# Substitutions in a nanobody against a helix-hairpin-helix protein

The target is a helix-hairpin-helix domain-containing protein from Phenylobacterium, possibly just one domain of it.

Target sequence: MDLNTASVESMAKLVGLDRAYDLLLWRPYLDWSELGAVPGFGPALIAKLKTAGARIKLPGDPRTFCDQLNLPR

Starting nanobody: QWQLVESGGGLVQAGGSLRLSCTASGFTFSIYSMGWYRQTAGNEREWVALINYGGSTKYADSVKGRFTISRDNAKNTVYLQMNSLKPEDTAVYYCTARVLVSVSLVIAYWGQGTPVTVSS

The predicted pose of the binder on its target:
């Protein structure tokens, strides 16, 4: 499940309907740290999402994306 | 061709204030969400603050109550007002812009960074 593109129905099965709508409101996400500021998204829920296969897809290959960010490799 | 240019970084003593600016060009600023990240040497970048196209704001817990993000769509500029600065706020600060186009395309832009040093 990609947090930027998943259906509200599929997100709601993991986090409940109210939290699924809060996720929609703050799209797009660039990093997991942005999720911690969404109400109800504490470390335990974030870890549960990662274990369930949730991810944040960004433009291009992840390695290419890091190069586009001009960050130390 | 897009551009994000940060300014306002520098050296400041603990307890002081700085205002960072980031001026955008080459894209429709008003429909993008704007944000700030920061990074220290040898560490992953850390999200700091976000302001969406409608003006709603979010902050990382470490800066809440001390930092304020704002935007001026007429000037294509996002600001980060940093008050009550601490030595742990020392980092390179990066401006970001992002938008979700249709149901499947994330567009994201990053600035080159502006260094901030807070001395004790």
């Amino acid at each position: 499940m990609d947090l930027n593109t998943a259906s509200v129905e599929s997100m709601a099965k993991l986090v409940g309907l109210d939290r699924a709508y809060d996720l929609l409101l703050w799209r797009p996400y660039l990093d997991w740290s942005e999720l911690g500021a969404v109400p109800g998204f504490g470390p335990a829920l974030i870890a549960k999402l990662k274990t369930a296969g949730a991810r944040i897809k960004l433009p291009g290959d992840p390695r290419t994306f890091c190069d586009q960010l001009n960050l130390p490799r | 061709q897009w551009q994000l240019v940060e300014s306002g970084g520098g050296l400041v003593q603990a307890g002081g204030s700085l205002r960072l600016s980031c001026t955008a060009s080459g894209f429709t600023f008003s429909i993008y969400s704007m944000g700030w990240y920061r990074q220290t040497a040898g560490n992953e970048r850390e999200w700091v603050a976000l302001i969406n196209y409608g003006g709603s704001t979010k902050y990382a817990d470490s800066v809440k109550g001390r930092f304020t993000i704002s935007r001026d769509n007429a000037k294509n500029t996002v600001y980060l007002q940093m008050n009550s600065l601490k030595p742990e706020d020392t980092a390179v600060y990066y401006c970001t812009a992002r938008v979700l186009v249709s149901v499947s395309l994330v567009i994201a832009y990053w600035g080159q960074g502006t260094p901030v040093t807070v001395s004790s």

The target's site combines helical residues, including Trp26, Glu34 and Ala37, with loop residues such as Pro28, Leu30 and Pro59. Numbering runs sequentially along each chain, without an antibody scheme.

Structures and outcomes here come from computation, with no assay behind them. Each design is compared with the working design, the best so far.

## K58L

The binder's Lys58, in CDR2, rests against target Trp26 and Ala37. The K58L mutant is classified as affinity-enhancing in the prediction.

Leucine keeps both contacts and adds target Val38. A modest, uncharged side chain probably suits this nonpolar patch. K58L is carried forward.

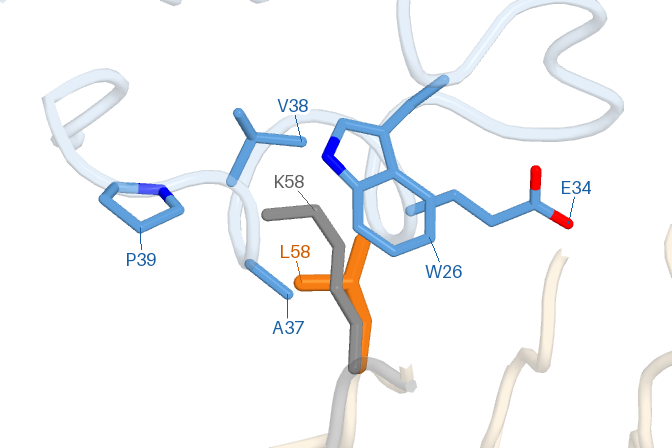
K58L, with the old side chain gray, the new one orange, and target residues including Trp26, Ala37 and Val38 blue. Dashes in these pictures mark polar contacts in a single prediction; the text counts only contacts that most of the models share.

## N52L and T57V

In CDR2, Asn52 lies against target Trp26, while Thr57 only grazes it. With N52L and T57V, predicted affinity worsens sharply.

Both replacements keep those contacts, but binder Leu50 loses target Trp26 and binder Leu58 loses target Val38, while framework Tyr37 gains packing against target Glu34. The polar originals may help position their neighbors, though their roles cannot be separated.

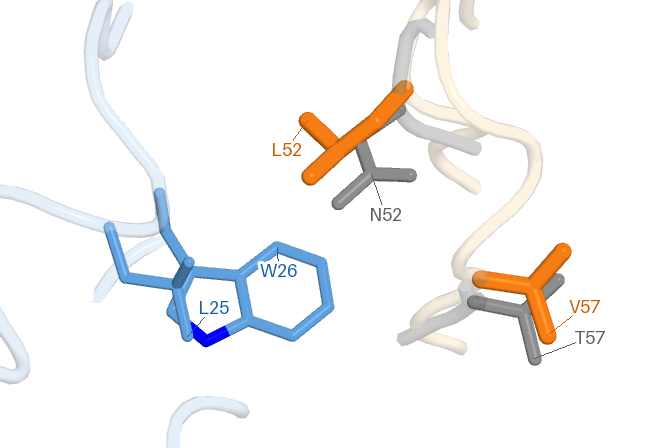
N52L and T57V beside target Leu25 and Trp26.

## S56R and S104N

Binder Ser56 contacts target Trp26, and Ser104 in CDR3 brushes target Thr5. For S56R with S104N, the computed consequence is that binding holds.

The larger side chains find no new partners, which may explain the tie. Neither is kept.

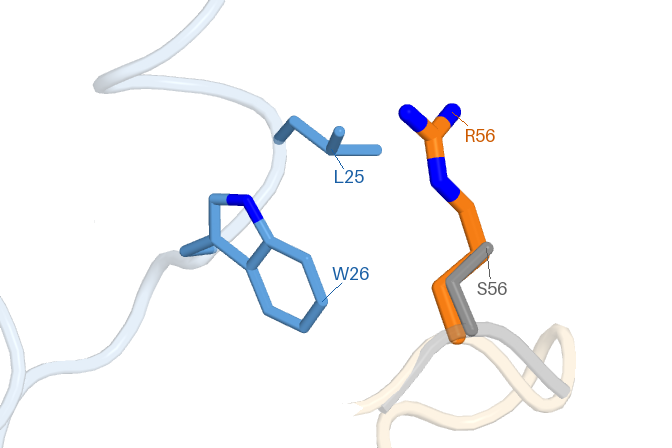
S56R beside target Leu25 and Trp26.

## R98P and L100M

In CDR3, Arg98 forms a salt bridge with target Glu34 and leans on target Pro28 and Leu30. Binder Leu100 covers target Arg27 and Pro28. Given R98P and L100M, the model expects greatly diminished binding.

No reliable binding arrangement emerges. Proline removes the charge and constrains the backbone, both plausible causes, but methionine may contribute too.

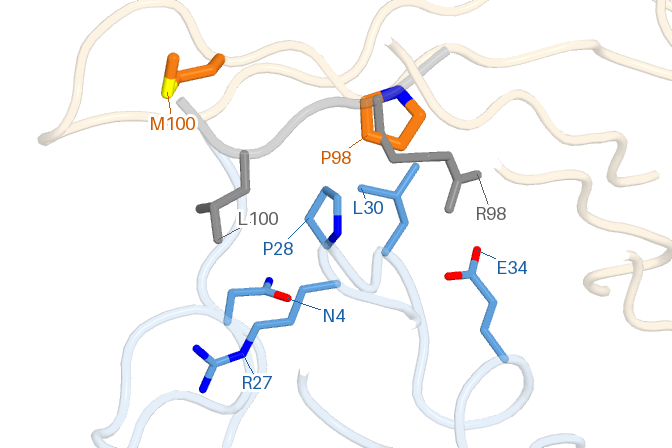
R98P and L100M laid onto the earlier pose, near target Arg27, Pro28, Leu30 and Glu34.

## R98M

R98M alone replaces the binder arginine that pairs with target Glu34. Its predicted binding outlook is strongly negative.

Again the nanobody cannot be placed with confidence. Methionine offers length without charge, suggesting that the salt bridge anchors the interface.

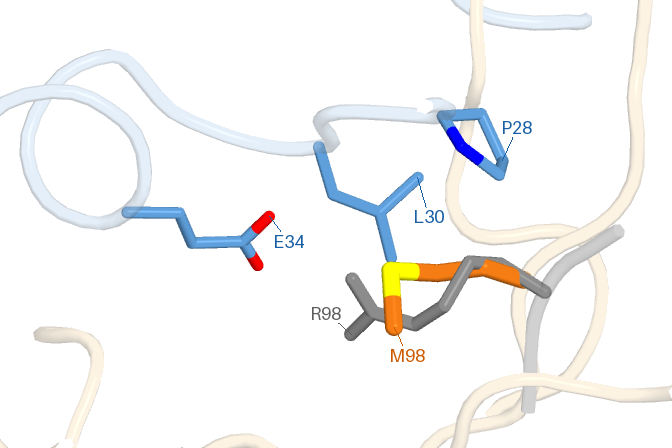
R98M laid onto the earlier pose, near target Pro28, Leu30 and Glu34.

## G54L and S56R

Binder Gly54 has no consistent target contact, while nearby Ser56 meets target Trp26. The model classifies G54L with S56R as affinity-enhancing.

Leu54 grazes target Leu25, and Arg56 lies against both that residue and target Trp26. Wider coverage of this helix may explain the gain. S56R brought no benefit alongside S104N, but G54L is never tested alone, so credit stays with the pair. Both join the working design.

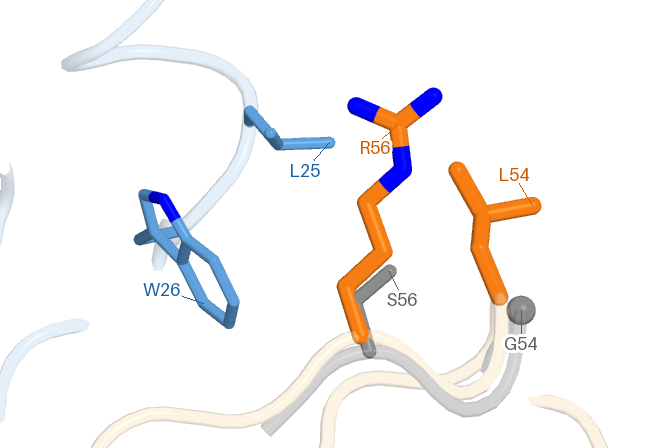
G54L and S56R beside target Leu25 and Trp26.

## R56I

Binder Arg56 now spans target Leu25 and Trp26. With R56I, predicted affinity for the target worsens.

Isoleucine retains only the Trp26 contact. Shorter and branched near the backbone, it may lack the reach to cover both.

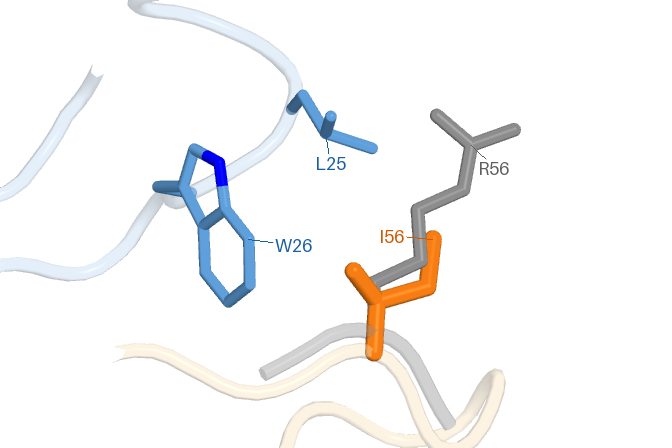
R56I beside target Leu25 and Trp26.

## S104T

Binder Ser104 makes glancing contact with target Thr5. The modelled consequence of S104T is that binding holds.

Threonine touches the same residue just as lightly, so its extra methyl group probably buries little surface. Serine stays.

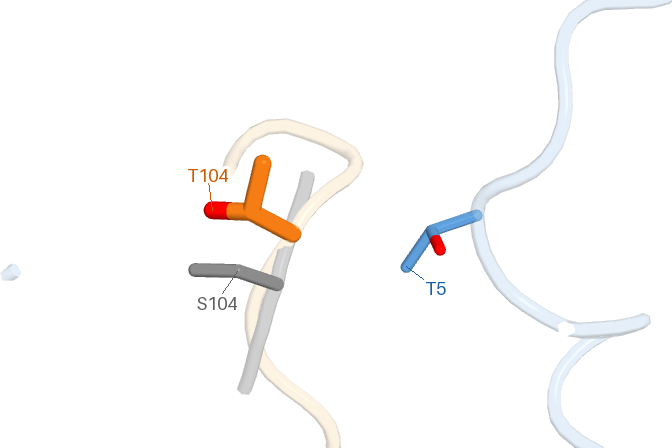
S104T beside target Thr5.

## I31L and S102G

Neither Ile31 in CDR1 nor Ser102 in CDR3 touches the target consistently. Given I31L and S102G, the model expects essentially unaltered binding.

The replacements also lack steady contacts, a likely reason they matter little. Neither is adopted.

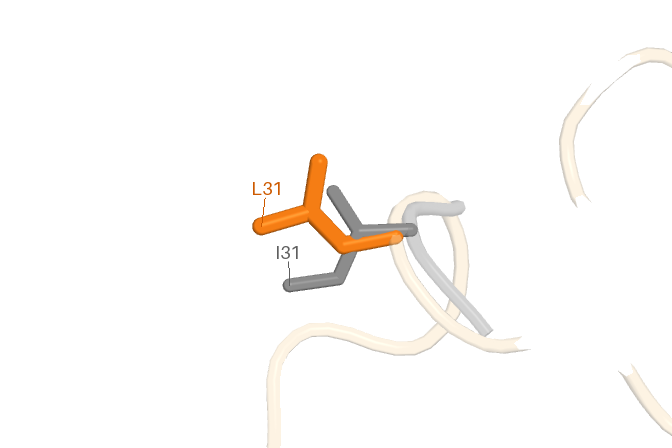
I31L, with no target residue close enough to draw.

## L54I and L100T

Binder Leu54 brushes target Leu25, and binder Leu100 sits on target Arg27 and Pro28. For L54I with L100T, the predicted binding outlook is negative.

The nanobody shifts. Its Ile54 still brushes target Leu25, but its Thr100 only skims target Asn4, Arg27 and Pro28. Looser packing by the small, polar threonine is a plausible cause, although L54I may share responsibility.

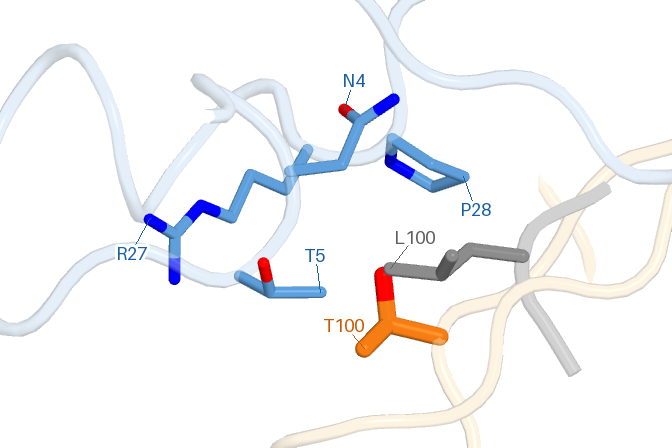
L100T near target Asn4, Thr5, Arg27 and Pro28.

## L105D and I107E

Leu105 and Ile107 in CDR3 have no stable target contacts. The mutant carrying L105D and I107E is classified as affinity-reducing in the prediction.

Neither acid engages the target, yet binder Leu100 loses its packing against target Arg27 and Pro28. Replacing two hydrophobic residues with negative charges may reshape the loop that presents it.

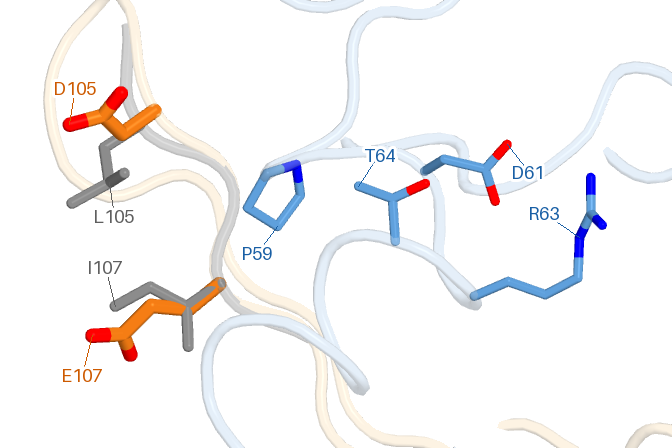
L105D and I107E with target Pro59, Asp61, Arg63 and Thr64.

## R56L

R56L replaces the binder arginine lying across target Leu25 and Trp26. Predicted affinity is maintained.

Leucine keeps both contacts, unlike isoleucine, so shape appears to matter more than charge here. The working design retains arginine.

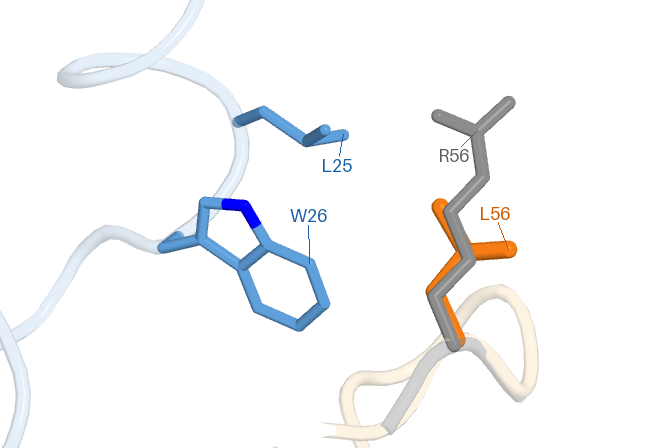
R56L beside target Leu25 and Trp26.

## V103G

Val103 in CDR3 lightly touches target Thr5. For V103G, the computed consequence is that binding improves.

Glycine only skims target Asn4 and Thr5, so contacts do not explain the gain. Its backbone freedom might let the loop settle more comfortably. V103G is carried forward.

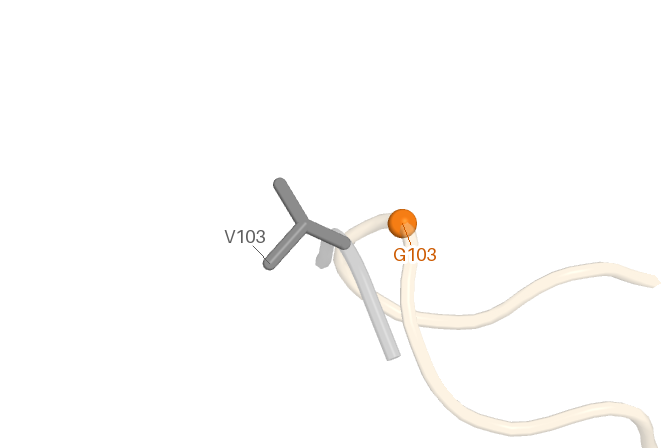
V103G, with no target residue close enough to draw.

## L58Y

Binder Leu58 nestles among target Trp26, Ala37 and Val38. Given L58Y, the model expects much weaker binding.

Tyrosine keeps only Ala37 of those partners, although framework Tyr37 gains contact with target Asp31. The rigid ring is probably too bulky for the space leucine fills.

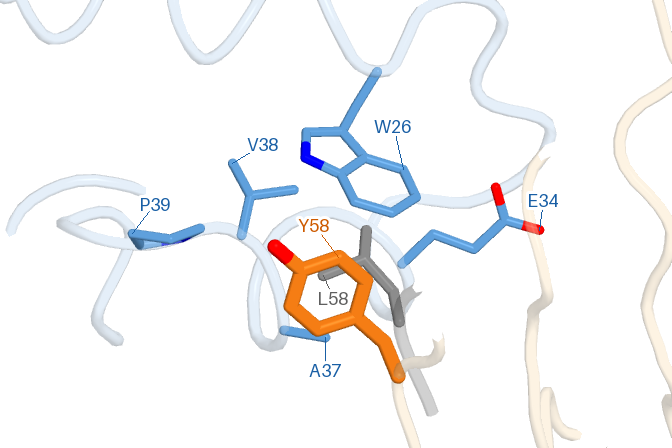
L58Y near target Trp26, Ala37 and Val38.

## V106W

Val106 in CDR3 rests on target Asn4, Pro28 and Pro59. The predicted binding outlook for V106W is negative.

Tryptophan keeps these partners and adds target Leu30 and Leu58, but binder Leu100 loses target Arg27 and Pro28. The large ring seems to gain its contacts at a neighbor's expense.

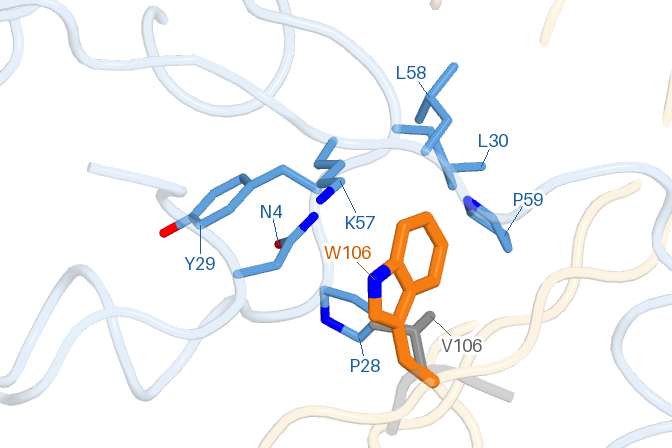
V106W near target Asn4, Pro28, Leu30, Leu58 and Pro59.

## L58K and G103V

Binder Leu58 contacts target Trp26, Ala37 and Val38, while binder Gly103 grazes target Asn4 and Thr5. L58K and G103V restore the starting residues. The model classifies this mutant as strongly affinity-reducing.

Lysine keeps leucine's partners and hydrogen-bonds to the backbone of target Glu34. Valine grazes only target Thr5, and framework Tyr37 gains target Asp31. These contacts hardly explain the loss. Burying lysine's charge may be costly, and valine may restrict the loop again.

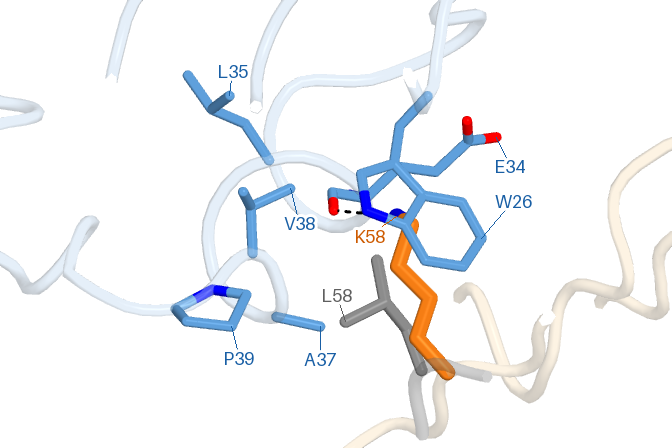
L58K near target Trp26, Glu34, Ala37 and Val38.

## L58R

L58R puts a charge where binder Leu58 meets target Trp26, Ala37 and Val38. Predicted affinity falls steeply.

Arginine trades target Val38 for Pro39 and hydrogen-bonds to the backbone of target Ala37, while framework Tyr37 gains packing against target Glu34. The new bond probably cannot repay the cost of stripping water from a large, charged group.

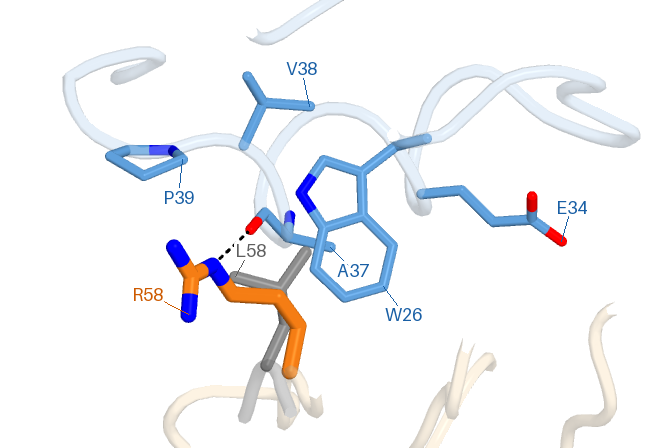
L58R near target Trp26, Ala37, Val38 and Pro39.

## V106Y

Binder Val106 sits against target Asn4, Pro28 and Pro59. The modelled consequence of V106Y is that binding worsens greatly.

Tyrosine loses target Asn4, meets target Leu58 and hydrogen-bonds to the backbone of target Lys57 and Leu58, and the nanobody shifts position. As with tryptophan, accommodating a ring appears to disturb the wider fit.

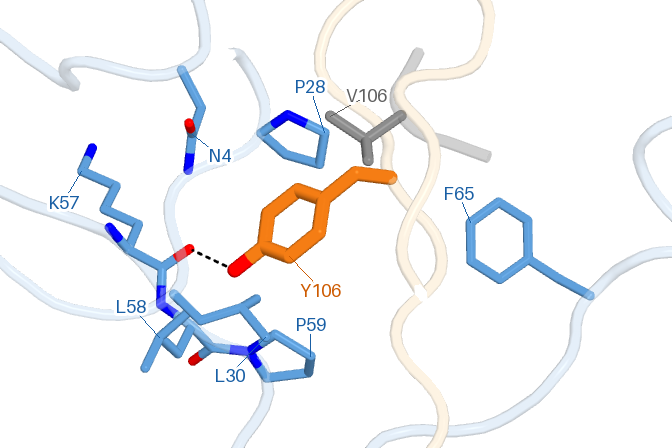
V106Y near target Pro28, Lys57, Leu58 and Pro59.

## What this target wants from a binder

The best design combines K58L, G54L, S56R and V103G. Its predicted binding is far better than the starting nanobody's, with moderate confidence in the modelled interface.

Final sequence: QWQLVESGGGLVQAGGSLRLSCTASGFTFSIYSMGWYRQTAGNEREWVALINYLGRTLYADSVKGRFTISRDNAKNTVYLQMNSLKPEDTAVYYCTARVLVSGSLVIAYWGQGTPVTVSS

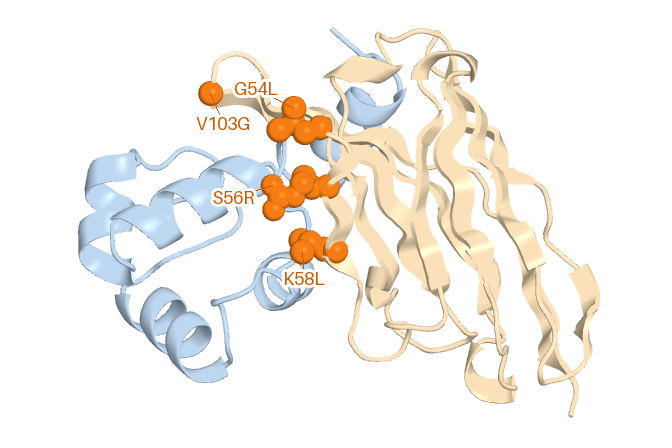
The final complex, with the target pale blue, the binder pale orange and side chains that differ from the start as orange spheres.

In CDR3, the predictions favor Arg98 paired with target Glu34, and Leu100 and a compact Val106 around target Pro28. They also prefer glycine at binder position 103.

In CDR2, they favor enclosing target Trp26 with Leu50, Asn52, Leu58 and either arginine or leucine at 56, with Leu54 nearby. Binder position 58 does best with a medium-sized, nonpolar side chain. Binder Tyr37, Trp47, Ala108 and Trp110 complete the interface, but are never varied.

The predictions argue against charged or aromatic residues at binder position 58, aromatic rings at 106, isoleucine at 56 and removing Arg98. They also disfavor the pairs N52L with T57V, L54I with L100T, and L105D with I107E. Extra contacts or hydrogen bonds are no sure gain when they bury a charge or disturb existing packing.